# Recognition of a HicB antitoxin by a helical minibinder

A site that mixes exposed hydrophobic groups with charged ones asks a binder to cover the first without depriving the second of water or polar partners. The target here, a HicB family antitoxin from a type II toxin-antitoxin system of Planctomycetia, posed this problem: its strands presented aromatic rings and a lysine, while a neighbouring loop carried a tryptophan among acidic residues.

Target sequence: MTDLPTTSKKDQPAFGCVVYVSRTESGRAQGRVANLDGVETEGASERDVLSTIVREVRARIAEHMEREEEVPWLDPPAEKGPGEVKRFLPLHL

Starting minibinder, 88 residues: SLKRFIIMIRNFLNFLKNKYYDEMKEDPHLAKLYEKIKNEVEEILENSKDTPEEKEKIKEGVKEVFKKHGFSVKAFKKFIENFDESVQ

This is the structural model for those sequences.
């Protein structure tokens, strides 16, 4: 991952992240990753939530890759709940 | 390293599954097709040897599995180009 991950040619996805986005009772955005445990956040907007999730998921994938470990993707992904909208996020490291 | 490459191939399979998850729920033939591709790719990975030429054999084998089942190799080729460039 840390070798040369940031070239401008890295617009091709290598990882698939599934996110459920919803609203809190106060109207803030929230999101949780369906196919990787322990990644969730809340923010002022869906854009902020997805940006934070992308950063966190990338970091976790990079840690596993550096240790030459399987990424512990959940299969099947967690189920979508009421009021949630599914977002598929293709990611690069 | 070959181990890192194998893990990346598995991540690519997971990417495909999640990309087409909803379509596979509505189309049992597509779901079965994915499972055949996944199983054949996993067999290639399980039989891999720790040799210098093994990555190229895996790349070609996976392409052939995709072509055999009528699945586009375009995304896989781009994935491999990105991986090779980053690993150097």
């Amino acid at each position: 991952m840390t070798d040369l991950p940031t070239t401008s040619k890295k617009d091709q996805p290598a990882f698939g992240c599934v996110v459920y986005v919803s609203r809190t009772e106060s109207g803030r955005a929230q999101g949780r990753v369906a196919n990787l445990d322990g990644v969730e956040t809340e923010g002022a907007s869906e854009r902020d939530v997805l940006s934070t999730i992308v950063r966190e998921v990338r970091a976790r994938i990079a840690e596993h890759m550096e240790r030459e470990e399987e990424v512990p993707w959940l299969d099947p992904p967690a189920e979508k709940g009421p009021g949630e909208v599914k977002r598929f996020l293709p990611l690069h490291l | 390293s070959l181990k890192r490459f194998i893990i990346m191939i598995r991540n690519f399979l997971n990417f495909l599954k999640n990309k087409y998850y909803d379509e596979m729920k509505e189309d049992p033939h597509l779901a079965k097709l994915y499972e055949k591709i996944k199983n054949e790719v996993e067999e290639i990975l399980e039989n891999s040897k720790d040799t210098p030429e093994e990555k190229e054999k895996i790349k070609e084998g996976v392409k052939e599995v995709f072509k055999k089942h009528g699945f586009s190799v375009k995304a896989f080729k781009k994935f491999i180009e990105n991986f090779d460039e980053s690993v150097q």

All structures described here, and every gain, loss or tie, were computed rather than measured.

In the starting model, binder helix 1 supplied most of the interface, reaching from target E68 past target F15 and W73 to target F88 and K86. Helix 4 met target Q12 and A14. Each design was made from the baseline, the best sequence so far, and compared with it. Swaps always refer to the binder.

## 1. K17F and D22E

With K17F and D22E in helix 1, the design ranked far worse. Binder K17 had formed a salt bridge with target D75, and binder D22 another with target K86. Phenylalanine cannot pair with a carboxylate, while glutamate keeps the charge but extends its reach. Either swap may have mattered, as the binder could no longer be placed reliably.

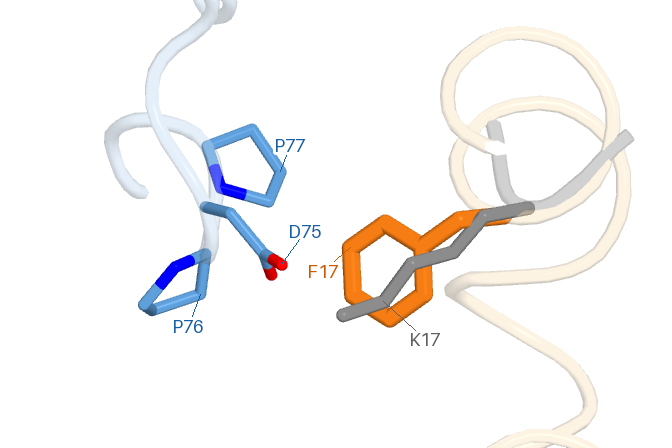
K17F beside target D75, P76 and P77, with the old side chain in gray, the new one in orange and target residues in blue. Here and below, any dashes link polar atoms that lie close in one sampled model; the discussion ignores those that don't recur across predictions.

## 2. F15L and K78R

The design combining F15L in helix 1 with K78R in helix 4 was predicted to bind more weakly. Binder F15 had rested against target P13, F15, G16, F88 and P90. Leucine no longer reached P90, while arginine preserved the contact with target Q12. Reduced coverage of the hydrophobic patch was a plausible cause, although the swaps were not separated.

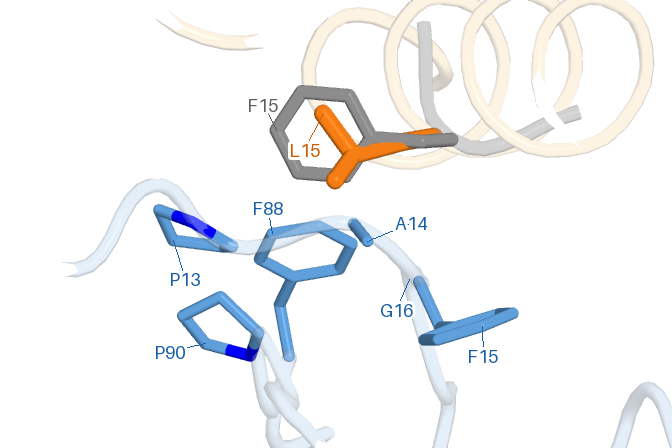
F15L among target P13, F15, G16, F88 and P90.

## 3. N14Q and K74E

Together, N14Q in helix 1 and K74E in helix 4 were expected to enhance affinity, and both entered the baseline. Glutamine, one methylene longer than asparagine, stayed against target W73 and added a hydrogen bond to target D75. Binder E74 grazed target T6, whereas the lysine had lacked a steady partner. The binder also shifted on the target, further obscuring each swap's share.

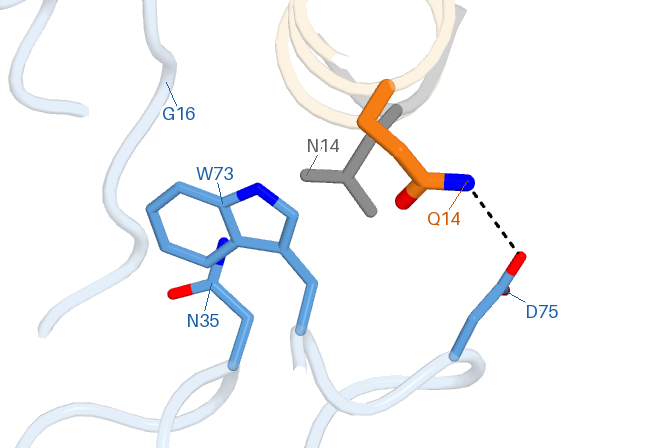
N14Q with target G16, N35, W73 and D75.

## 4. N11S and H69K

Pairing N11S in helix 1 with H69K in helix 3 was predicted to destabilize the complex. Serine, like asparagine, touched target F15 and hydrogen-bonded to target W73, and binder position 69 had no lasting contact in either form. The contacts did not explain the loss.

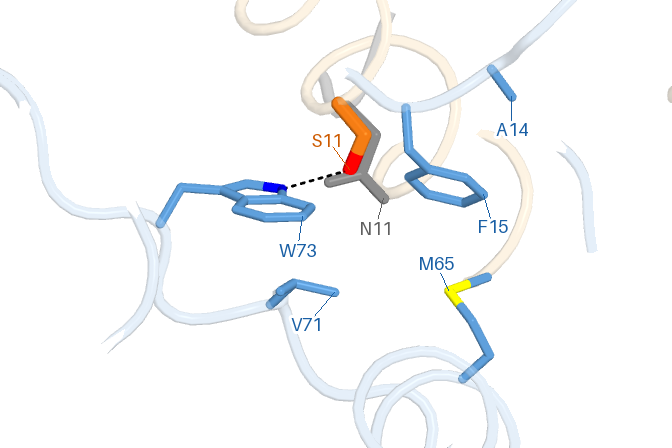
N11S near target F15, M65 and W73.

## 5. L33K

The single swap L33K in helix 2 ranked better and was kept. Neither side chain made steady contact with the target. Lysine may have suited a solvent-facing position or complemented the target's acidic character from a distance, but both ideas remained conjecture.

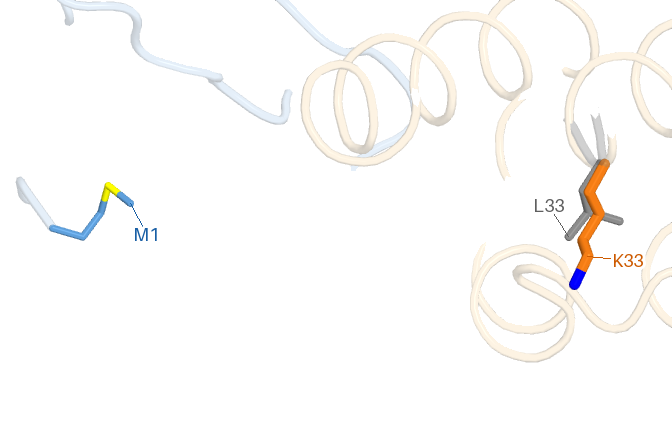
L33K shown with target M1.

## 6. K19I

K19I in helix 1 was expected to reduce affinity sharply. Binder K19 had lain against target F88, and with isoleucine the model gave no dependable arrangement. Lysine's flexible methylene chain can cover a ring while leaving its charge in water, which the shorter, branched isoleucine presumably could not reproduce.

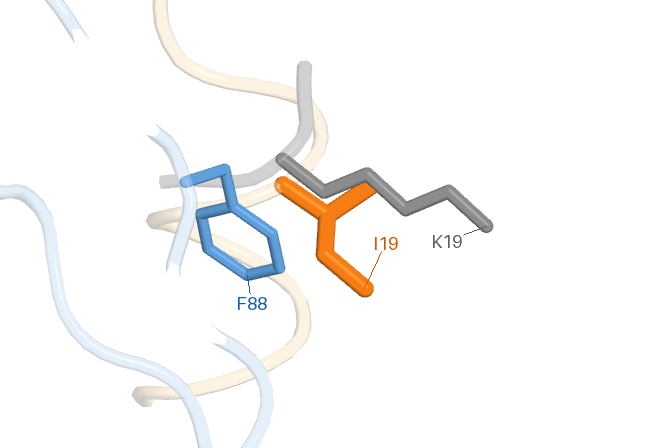
K19I next to target F88.

## 7. K3R and F15K

With K3R and F15K, both in helix 1, the binder was predicted to bind more weakly. Arginine added a hydrogen bond to the backbone of target E68. Binder K15 hydrogen-bonded to target Q12 and the backbone of target P13 but lost target P90. Among other rearrangements, binder Q14 gave up its bond to target D75. The new bonds probably could not repay the cost of replacing a ring with a charge on a hydrophobic patch.

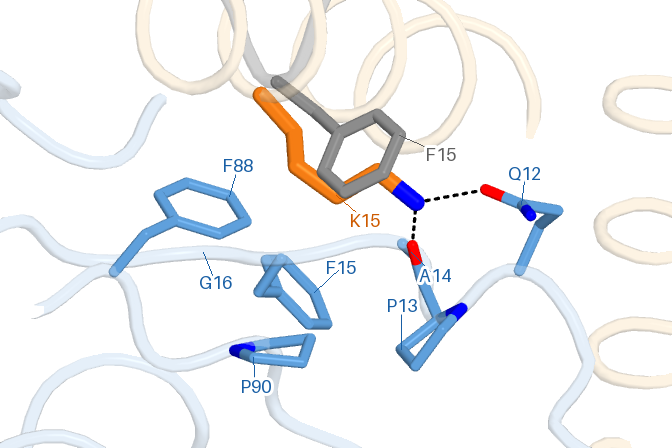
F15K among target Q12, P13, F15, F88 and P90.

## 8. K3R and Y21A

Combining K3R with Y21A, also in helix 1, was predicted to stabilize the complex, and both swaps were carried forward. Arginine again kept lysine's packing against target E68 and donated a hydrogen bond to that residue's backbone. Binder position 21 only brushed target K86 before and after. The result pointed to F15K as the liability in design 7, without establishing which swap helped here.

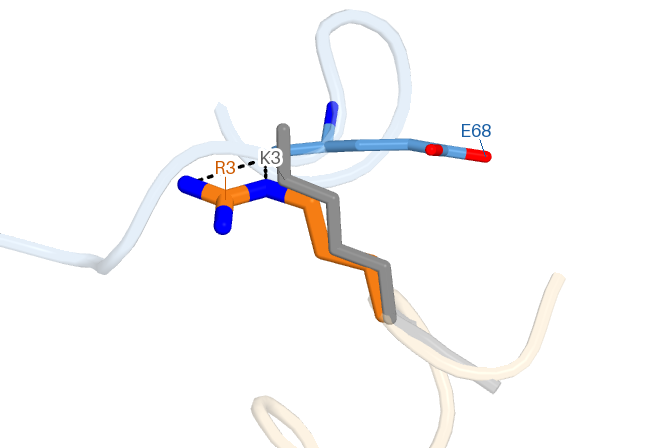
K3R beside target E68.

## 9. I7H and F15Q

The helix 1 swaps I7H and F15Q ranked far worse. Binder I7 had nestled against target M65, E68, E69 and E70, while binder F15 had covered the patch around target F15 and F88. No trustworthy complex emerged, plausibly because two nonpolar anchors had become polar at once.

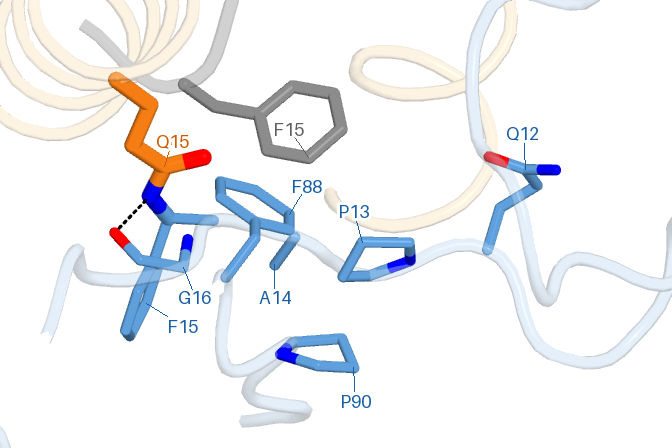
F15Q with target P13, A14, F15, F88 and P90.

## 10. A75L

A75L in helix 4 was expected to reduce affinity. Alanine and leucine both made only glancing contact with target Q12. The extra hydrophobic bulk thus bought no new packing, though the reason for the decline was unclear.

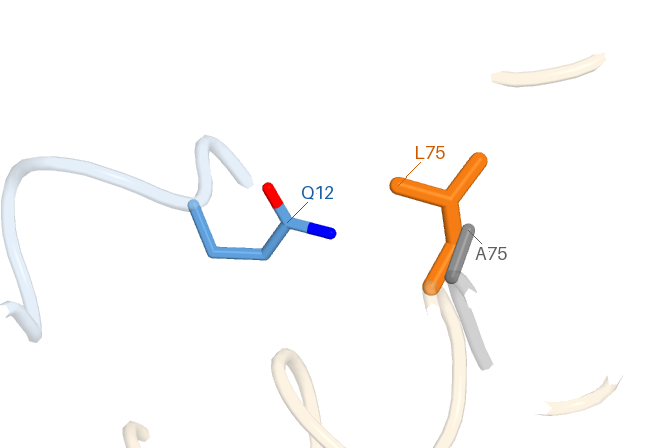
A75L near target Q12.

## 11. N18V and S72A

The design with N18V in helix 1 and S72A in a loop was predicted to bind more tightly and became the baseline. Valine kept asparagine's contact with target F88 but not with target V18. Nearby, binder Q14 traded its bond to target D75 for packing and a backbone hydrogen bond at target G16. A small nonpolar group may have suited the aromatic surface, but S72A could also have contributed despite having no steady target contact.

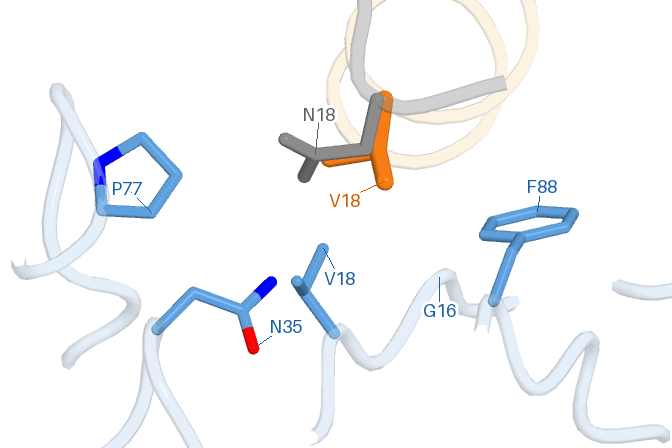
N18V among target G16, V18 and F88.

## 12. I7R and K78N

I7R in helix 1 and K78N in helix 4 were together predicted to destabilize the complex. Arginine formed a salt bridge with target E68 but lost isoleucine's packing against target M65 and E69, and binder S1 and R3 both let go of E68. Binder N78 still met target Q12. The new ion pair appeared to displace more than it supplied.

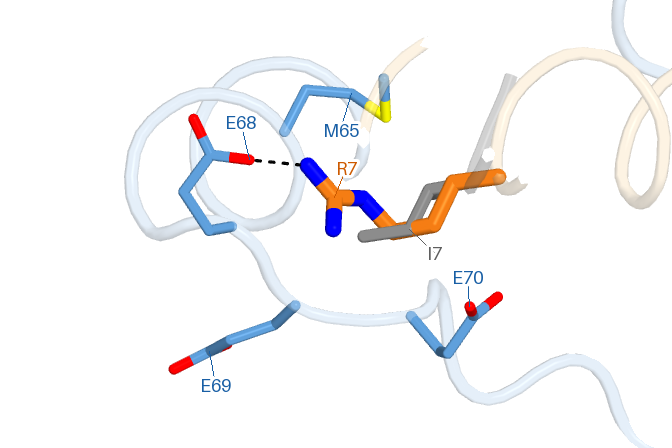
I7R with target M65, E68, E69 and E70.

## 13. F15D

Alone, F15D in helix 1 was expected to reduce affinity greatly. Aspartate hydrogen-bonded to the backbone of target G16 but surrendered the ring's packing against target P13, A14, F15 and F88. Other contacts shifted too, with binder M8 leaving target M65 and L93. A short carboxylate is costly to strip of water and probably covered this nonpolar patch poorly.

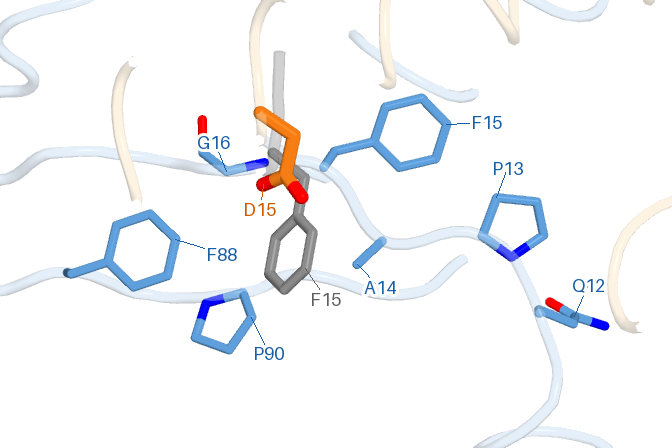
F15D among target P13, A14, F15, G16 and F88.

## 14. R3K and V18Y

The design carrying R3K and V18Y in helix 1 ranked worse. Lysine lost the hydrogen bond to the backbone of target E68. Tyrosine retained target F88, reached target V18 and P77, and hydrogen-bonded to target D75, against which binder K17 ceased to pack. Either the lost bond or crowding near D75 could have outweighed the larger footprint.

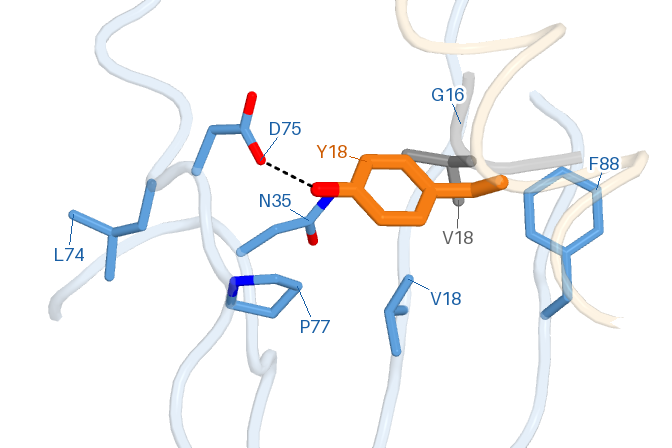
V18Y with target V18, D75, P77 and F88.

## 15. R4I and F83W

R4I in helix 1 with F83W in helix 4 left predicted affinity about the same, and the baseline stood. Binder position 4 moved from target M65 to E68, tryptophan firmed up a marginal contact with target L93, and binder E85 met target K9. These changes may have been minor or may have cancelled.

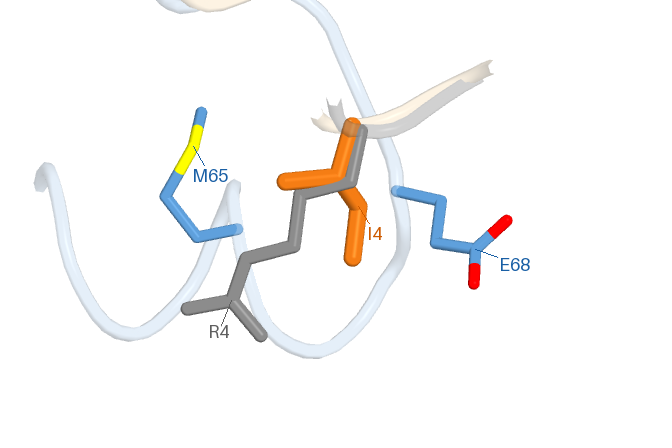
R4I beside target M65 and E68.

## 16. N11D and D22H

With N11D and D22H in helix 1, the design was predicted to bind more weakly. Binder D11 preserved the contacts with target F15 and W73, but histidine lost the salt bridge to target K86, and binder Q14 parted from target G16. The broken ion pair and the new charge beside aromatic rings were both plausible costs.

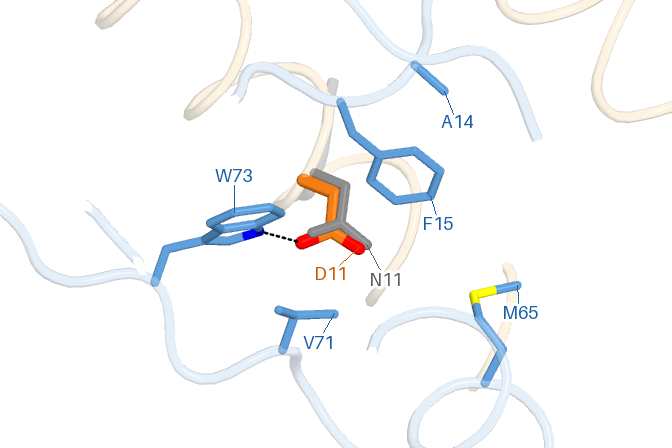
N11D near target F15, M65 and W73.

## What the site favored

Design 11 was the best overall and ranked far better than the start. It carried K3R, N14Q, N18V, Y21A, L33K, S72A and K74E.

Final sequence: SLRRFIIMIRNFLQFLKVKYADEMKEDPHLAKKYEKIKNEVEEILENSKDTPEEKEKIKEGVKEVFKKHGFAVEAFKKFIENFDESVQ

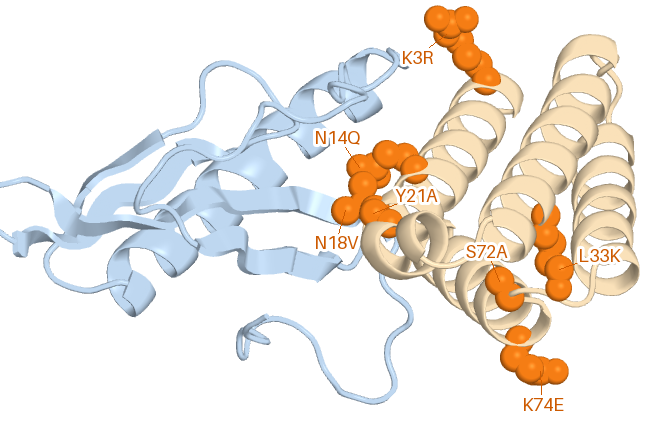
The whole final complex, with the target in pale blue, the binder in pale orange and side chains that differ from the start as orange spheres.

The predictions favored a helix anchored by nonpolar side chains: phenylalanine at binder position 15, over target P13, A14, F15 and F88, and isoleucine at position 7, against target M65 and the adjoining loop. Every design replacing either ranked lower, although only position 15 was tested alone. Target F88 was best served by a compact valine at binder position 18 and a flexible lysine at 19.

Around these anchors, the favored binder matched polar groups to nearby partners. Its R3 and Q14 bonded to target backbone, its N11 bonded to target W73, and its R10, K17 and D22 paired with target E70, D75 and K86, respectively. Support for these choices came from paired swaps or, for R10, the model alone. Away from the interface, lysine was preferred to leucine at binder position 33.

The predictions argued against putting smaller or polar groups at the anchors, breaking the flanking salt bridges, or replacing binder K19 or A75 with a branched hydrophobic residue. They also discouraged adding a hydrogen bond or ion pair at the expense of an anchor's packing.